Student: The target is a bacterial RelE/StbE family addiction module toxin.

Target sequence: MIYEVRYDELALKQLKKMDRATKELIISYIEKNLVGTENPRLKGKPLVRNLADLWRYRVENYRIIAEINGNEITIFILEVEHRSKIYKKS

Starting minibinder: NLLTSKEIEEKYEELKKIVYEMILTEKQVYSVAEIVAKIMKNNKRRYKVLSKILGGEDRERLKKEYFTHKYKYVRLMVELDDKLQ

Predicted complex (target, then binder):
Amino acid sequence: MIYEVRYDELALKQLKKMDRATKELIISYIEKNLVGTENPRLKGKPLVRNLADLWRYRVENYRIIAEINGNEITIFILEVEHRSKIYKKS
Amino acid sequence: NLLTSKEIEEKYEELKKIVYEMILTEKQVYSVAEIVAKIMKNNKRRYKVLSKILGGEDRERLKKEYFTHKYKYVRLMVELDDKLQ
């Protein structure tokens, strides 16, 4: 079973705001490691013991939040943000 | 039981205060995350059930509500996960 990837509207909006080099880096990671994978959980880590089927991947200082749906054999890219923008900068 | 859109929003506002304004122990982080996950599942089931019955503008409003709440609750889960780092 190989997984397809779909981008949610929020993730697309976030990518659109990024400079070209950063956007290409993140998209390259997704295409290389997630598109067509047989094991979407091979890389990254679950959010809070996978309680909500959410997974996070790290690309340099950016974090990708995804939902992994085994029934549809699909990874939904929900958010892509810089780590400092996610934290309160404390 | 399916929650109403208003109930999902009200629970979000309560959980938002807990997640962003309180200092939680690790045990409390997991407990709150279980509640967040339960509501996320309810929101998903609500969307699945009602999208089969509703059409036209009612279905479009349902879709907008679903994704609005989904992203709000995902942010709560991300914040809870960050507390465990």

Tutor: The structures are models, and every verdict of stronger, weaker or unchanged binding comes from computation, not measurement.

Student: What do R61→K, H69→N and Y73→F do in the binder's third helix?

Tutor: Predicted affinity falls steeply. None of the original residues has a lasting target contact. F73 gains one with target A52, while binder E34 loses target L51 and binder M77 loses target L47. These shifts don't reveal which mutation is responsible.

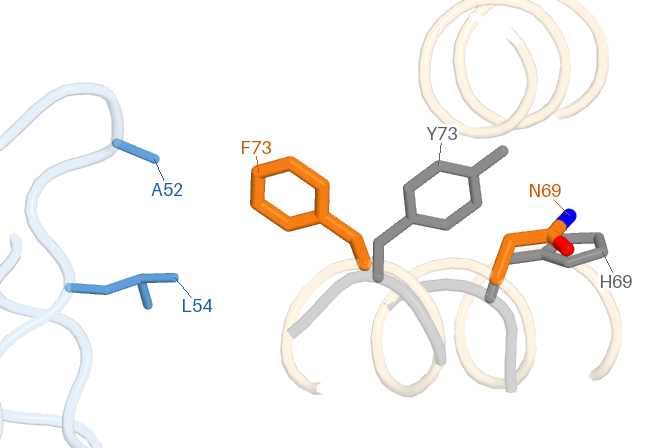
Y73→F and H69→N near target A52 and L54, with old side chains gray, new ones orange and target residues blue. Dashes in these pictures mark polar contacts in a single prediction; the text follows the consensus of the predictions, so the two can differ.

Student: What about Y30→L and A33→I in helix 2, with E79→T in helix 3?

Tutor: Computed binding drops sharply, and no reliable bound arrangement emerges. Binder Y30 normally lies against target V48 and R49, and binder A33 against V48, whereas binder E79 only grazes the target. Branched isoleucine may crowd a space suited to alanine.

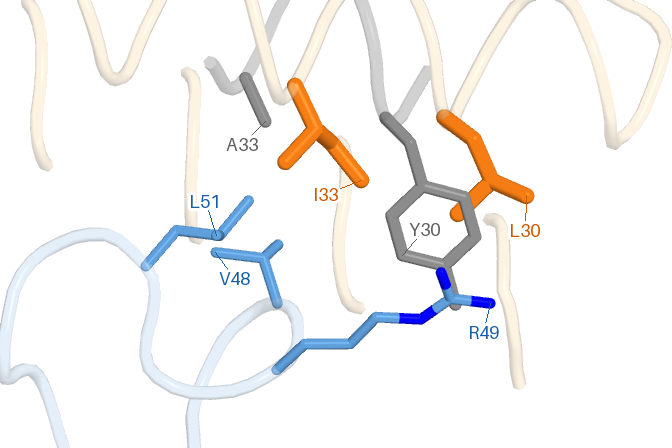
Y30→L and A33→I with target V48, R49 and L51.

Student: And Y30→L combined with S51→A, T68→K and V78→I?

Tutor: That scores below the working design, still the starting sequence. L30 keeps target R49 but loses V48, perhaps missing the ring's reach. I78, in helix 3, retains valine's contacts with target L47 and I65, and binder positions 51 and 68 stay off the interface. A new salt bridge from binder E26 to target R49 doesn't rescue the design.

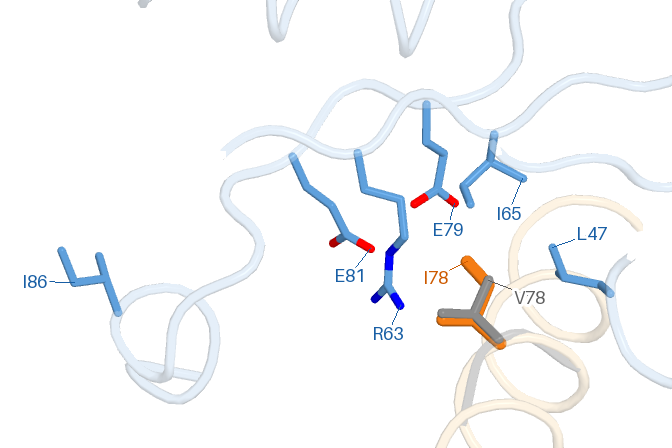
V78→I with target L47, I65 and neighbors.

Student: How does a step with I53→S, T68→S, K70→L and K83→M fare?

Tutor: Predicted binding is essentially unchanged, so the working design stays. Only K70, in helix 3, had firm contacts: salt bridges to target D8 and E67, and packing against target L78. Leucine merely brushes L78, which suggests those bridges are dispensable here.

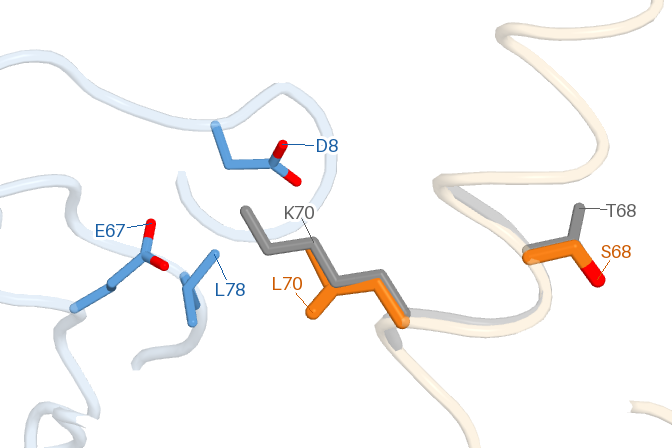
K70→L and T68→S with target D8, E67 and L78.

Student: Next come K44→Y, F67→Y, R75→N and L84→E.

Tutor: They are predicted to destabilize the complex severely, leaving the binder's placement uncertain. Binder K44 paired with target E67, and binder R75, in helix 3, with E79 and E81 on a target strand. Neutral replacements cannot form those salt bridges. L84→E also puts charge where leucine covered hydrophobic target V48, while binder F67 had only skimmed target D8.

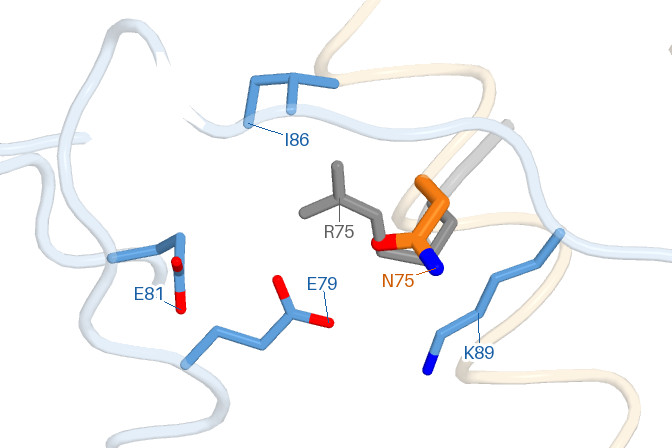
R75→N with target E79, E81, I86 and K89.

Student: What happens with Y30→F, A37→V, D81→E and D82→Y?

Tutor: The design scores far lower. F30 keeps its contacts, and V37 adds target A52 to L51. In helix 3, binder E81 retains aspartate's salt bridge to target R56 and hydrogen bond to the V48 backbone, but loses packing against V48. Y82 trades a salt bridge with target R63 for a hydrogen bond and packing. Binder E34, M40 and K44 all lose their partners, so the larger side chains may be displacing helix 2.

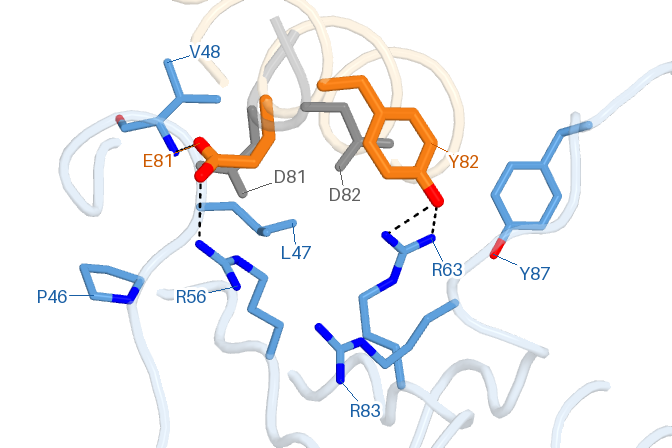
D81→E and D82→Y with target V48, R56, R63 and neighbors.

Student: And Y71→V, R75→K and V78→Q in helix 3, plus Q85→Y at the binder's tip?

Tutor: Computed binding goes down a long way. V71 still meets target L10 but lacks tyrosine's hydrogen bond to target D8. K75 preserves the salt bridges, Y85 has no stable partner, and binder F67 gains target F76. Q78 hydrogen-bonds to target E79, yet sets a polar amide against hydrophobic target L47 and I65, a possible cost.

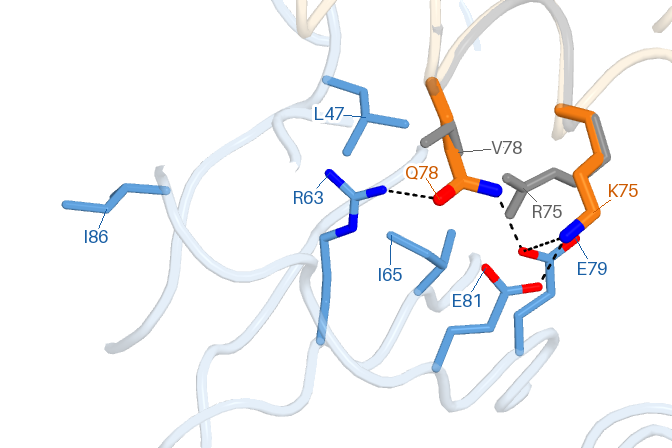
V78→Q and R75→K with target L47, I65, E79, E81 and neighbors.

Student: Suppose the mutations are K41→Q, R75→F, E79→R and L84→M.

Tutor: They are predicted to impair binding greatly, and the model finds no convincing complex. Binder K41 and E79 were marginal contacts, and methionine keeps position 84 hydrophobic. Phenylalanine at 75 is the likeliest culprit, since it cannot pair with target E79 and E81.

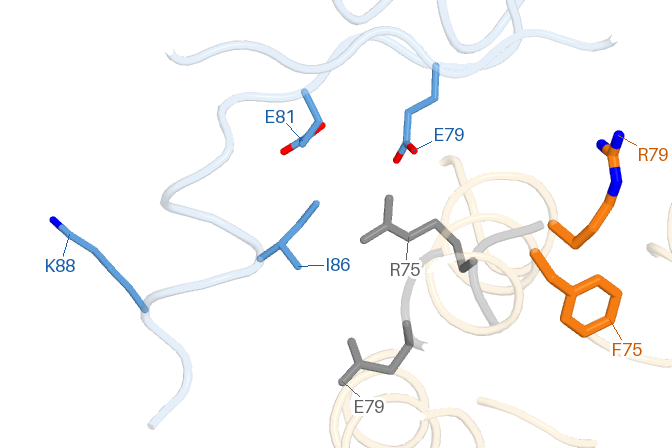
R75→F and E79→R with target E79, E81, I86 and K88.

Student: What follows from Y71→G, D81→T and Q85→A?

Tutor: Predicted affinity falls. Glycine gives up target D8 and L10. T81 still touches target L47, but loses the salt bridge to R56 and its hold on loop residue V48, which binder L84 also releases. A85 forfeits only a faint contact with R56.

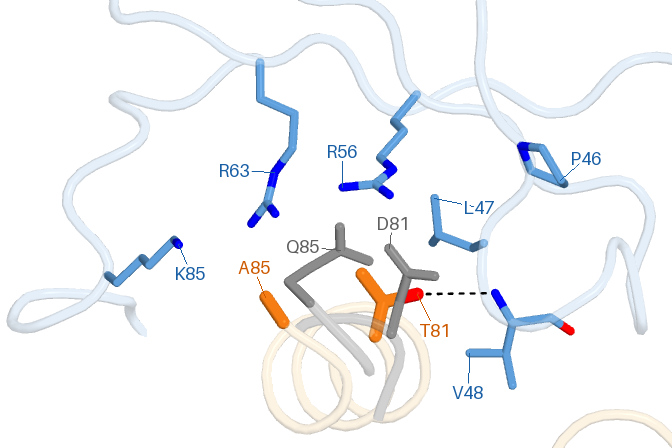
D81→T and Q85→A with target L47, V48, R56 and neighbors.

Student: How about N43→A, T68→S and Y71→R?

Tutor: This combination is predicted to stabilize the complex, and all three mutations enter the working design. R71 replaces the hydrogen bond to target D8 with a salt bridge while still resting on target L10. Arginine plausibly suits both, with its charged tip and hydrocarbon stem. Binder F67 gains target F76, and binder K70 leaves target L78. A43 and S68 make no lasting target contact, though they may contribute indirectly.

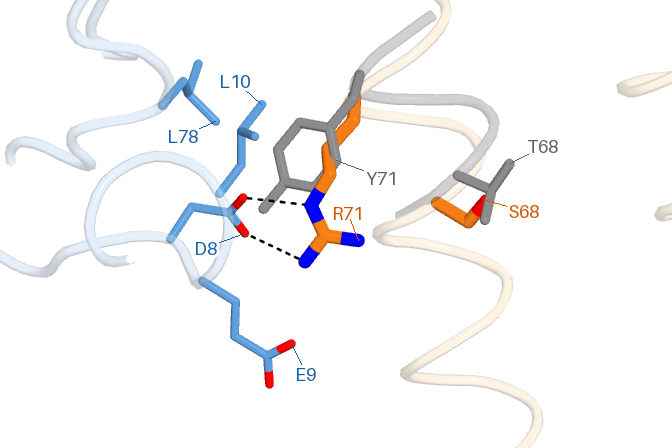
Y71→R and T68→S with target D8, E9, L10 and L78.

Student: On that background, what do N1→G, I23→E, E34→F and E79→D do?

Tutor: Computed binding holds about level, and none is kept. F34, in helix 2, leans on target L51 as glutamate did, so a ring offers no evident advantage. The other positions lack persistent target contacts before and after.

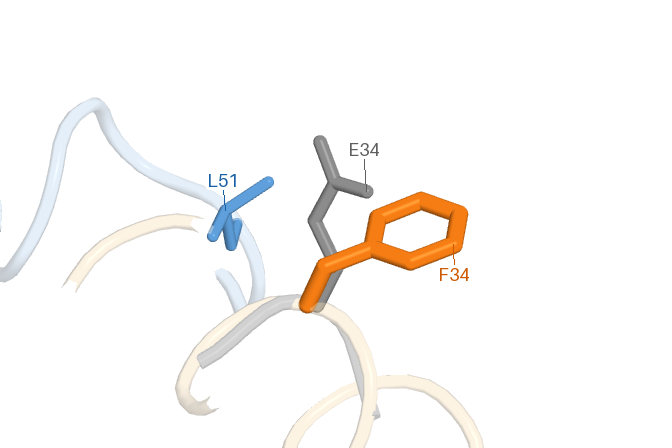
E34→F with target L51.

Student: And R75→H, M77→I, D81→M and Q85→W?

Tutor: Predicted affinity plunges, with no trustworthy binding geometry. Mostly neutral histidine is a poor substitute opposite target E79 and E81, and methionine at 81 cannot pair with target R56. Binder M77 had nestled among target L47, V48 and L54, where branched isoleucine may fit less well.

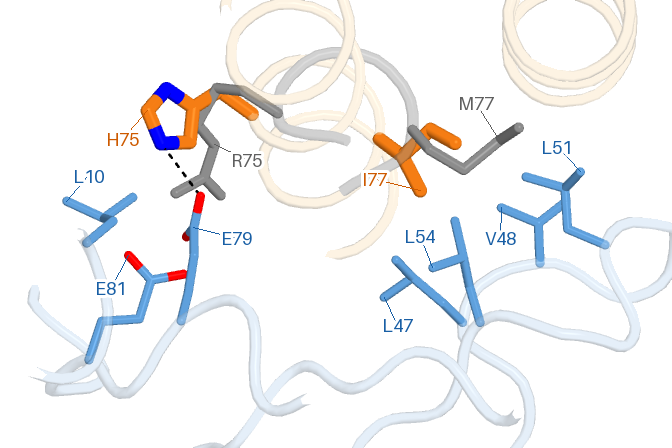
M77→I and R75→H with target L47, V48, L54, E79, E81 and neighbors.

Student: What about M22→L in a binder loop, with V29→I and I53→S in helix 2?

Tutor: The result scores below the working design. None of these positions steadily touches the target, so any effect is presumably indirect. Binder A37, M40 and F67 lose target L51, A52 and F76, respectively, while binder Y73 and R75 gain packing against target L54 and E79.

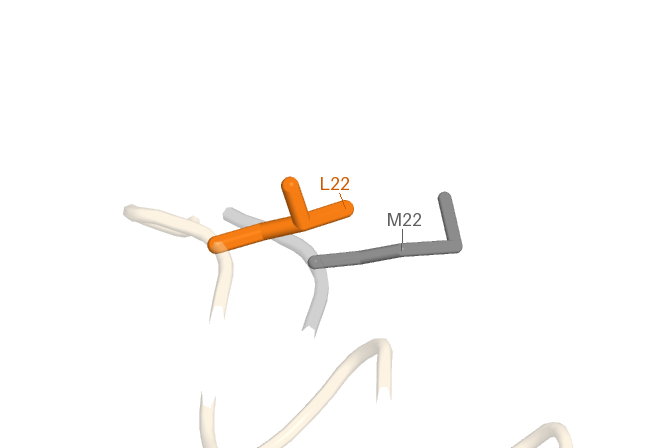
M22→L, with no target residue close enough to draw.

Student: Where do Y30→F, R71→E, D81→N and Q85→K lead?

Tutor: Computed binding goes down markedly. F30 preserves the ring's contacts, but E71 brings negative charge beside target D8, and K85 brings positive charge near target R63 and R83. N81 keeps only target L47, and binder L84 loses target V48. Repulsion and lost salt bridges probably both contribute.

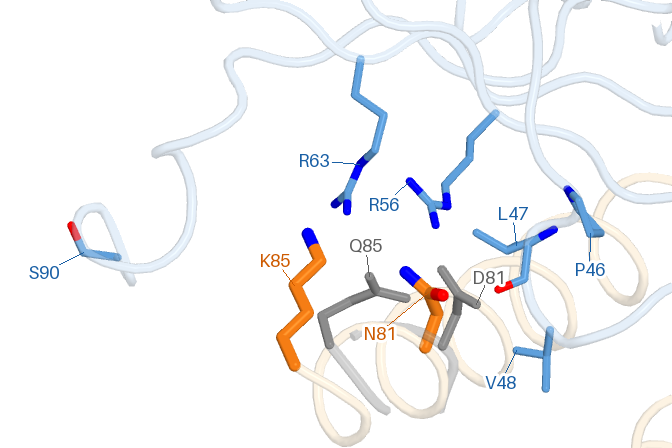
D81→N and Q85→K with target L47, V48, R56, R63 and neighbors.

Student: What is the effect of A33→N, K70→T and R75→V?

Tutor: They are predicted to impair binding badly, and the docking becomes unreliable. Asparagine puts a larger, polar group where alanine met target V48. Threonine cannot form lysine's salt bridge to target E67, nor valine arginine's to target E79 and E81. Given the earlier tolerance of K70→L, positions 33 and 75 look more suspect.

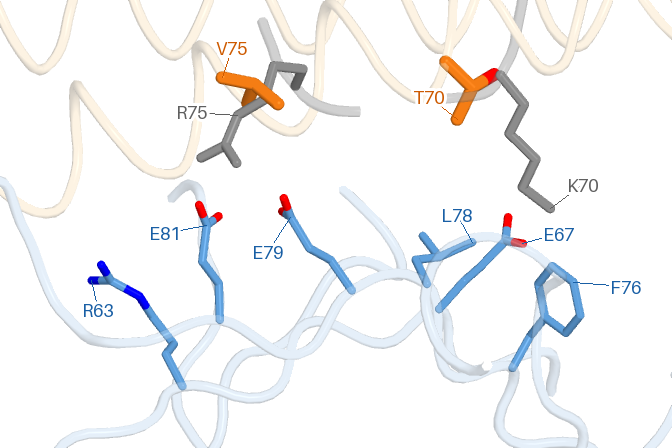
R75→V and K70→T with target E67, E79, E81 and neighbors.

Student: And M77→F, L80→F and D81→Y, along helix 3?

Tutor: These score far below the working design, without a dependable model of the complex. All three original residues meet target V48, though L80 only lightly. Rigid rings may overcrowd that loop, and tyrosine lacks aspartate's charge for target R56.

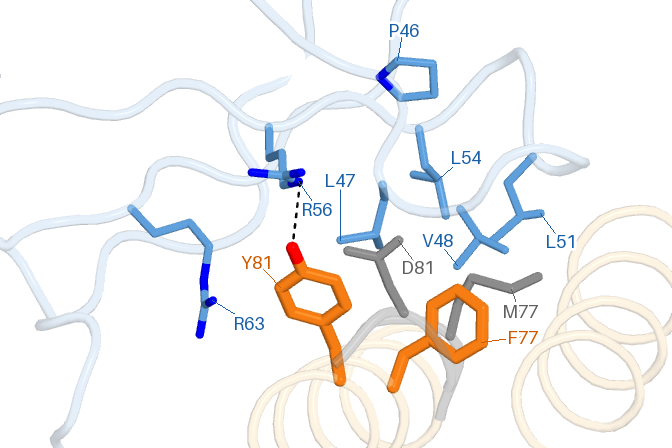
M77→F and D81→Y with target L47, V48, L54, R56 and neighbors.

Student: How do K44→H, K70→F and R71→A turn out?

Tutor: Predicted affinity falls substantially. H44 and F70 lose the salt bridges to target E67, although F70 lies against target E67 and L78. A71 reaches neither target D8 nor L10. The binder thus sheds the positive charges that probably complement this acidic patch.

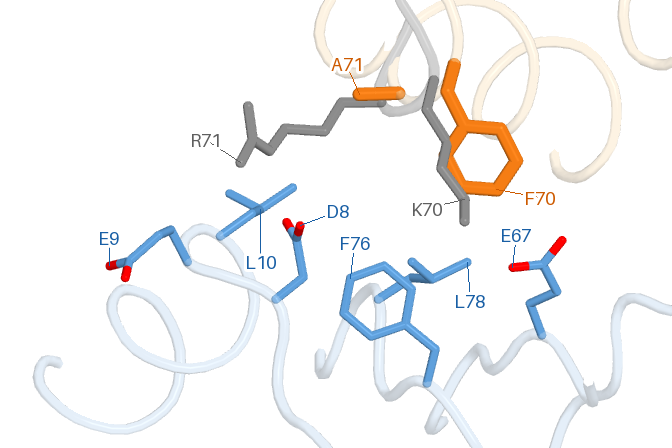
K70→F and R71→A with target D8, L10, E67, L78 and neighbors.

Student: What about K11→F in helix 1, with I23→E, I53→S and Y73→F?

Tutor: Computed binding goes up, and all four join the working design. None has a sustained target contact before or after, so the interface doesn't explain the gain. Only K11→F is new, but the others appeared earlier in different combinations, so it cannot take sole credit.

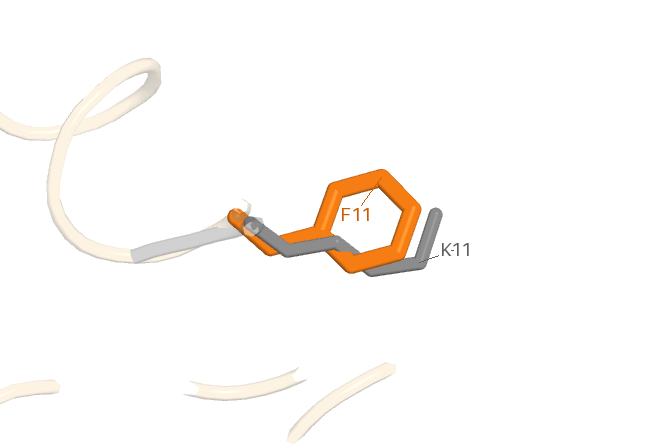
K11→F, with no target residue near enough to show.

Student: Which design is best overall?

Tutor: This one, which carries K11→F, I23→E, N43→A, I53→S, T68→S, Y71→R and Y73→F. It scores far above the start and has a confidently predicted interface.

Final sequence: NLLTSKEIEEFYEELKKIVYEMELTEKQVYSVAEIVAKIMKNAKRRYKVLSKSLGGEDRERLKKEYFSHKRKFVRLMVELDDKLQ

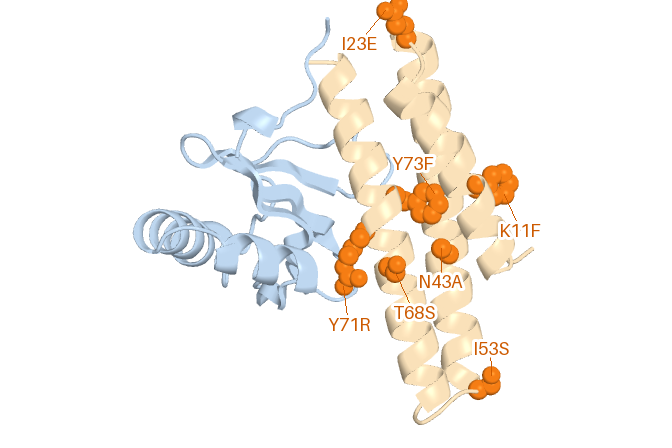
The final complex, with the target pale blue, the binder pale orange and side chains that differ from the start as orange spheres.

Student: So what does this target want from a binder?

Tutor: The predictions favor hydrophobic cover for target L47, V48, L51, A52, L54 and I65. Binder helix 2 supplies a ring at 30, small alanines at 33 and 37, and M40, while helix 3 supplies V74, M77, V78 and L84, with F67 against target F76.

Around that core, they favor complementary charges: binder R71 for target D8, R75 for target E79 and E81, D81 for target R56 and the V48 backbone, and D82 for target R63. Binder positions 34 and 70 appear more forgiving.

Since mutations came in groups, the warnings are inferences. The predictions argue against neutralizing binder position 75, replacing D81, shortening or acidifying position 71, and adding bulk at 33 or 77 beside the target's V48 loop.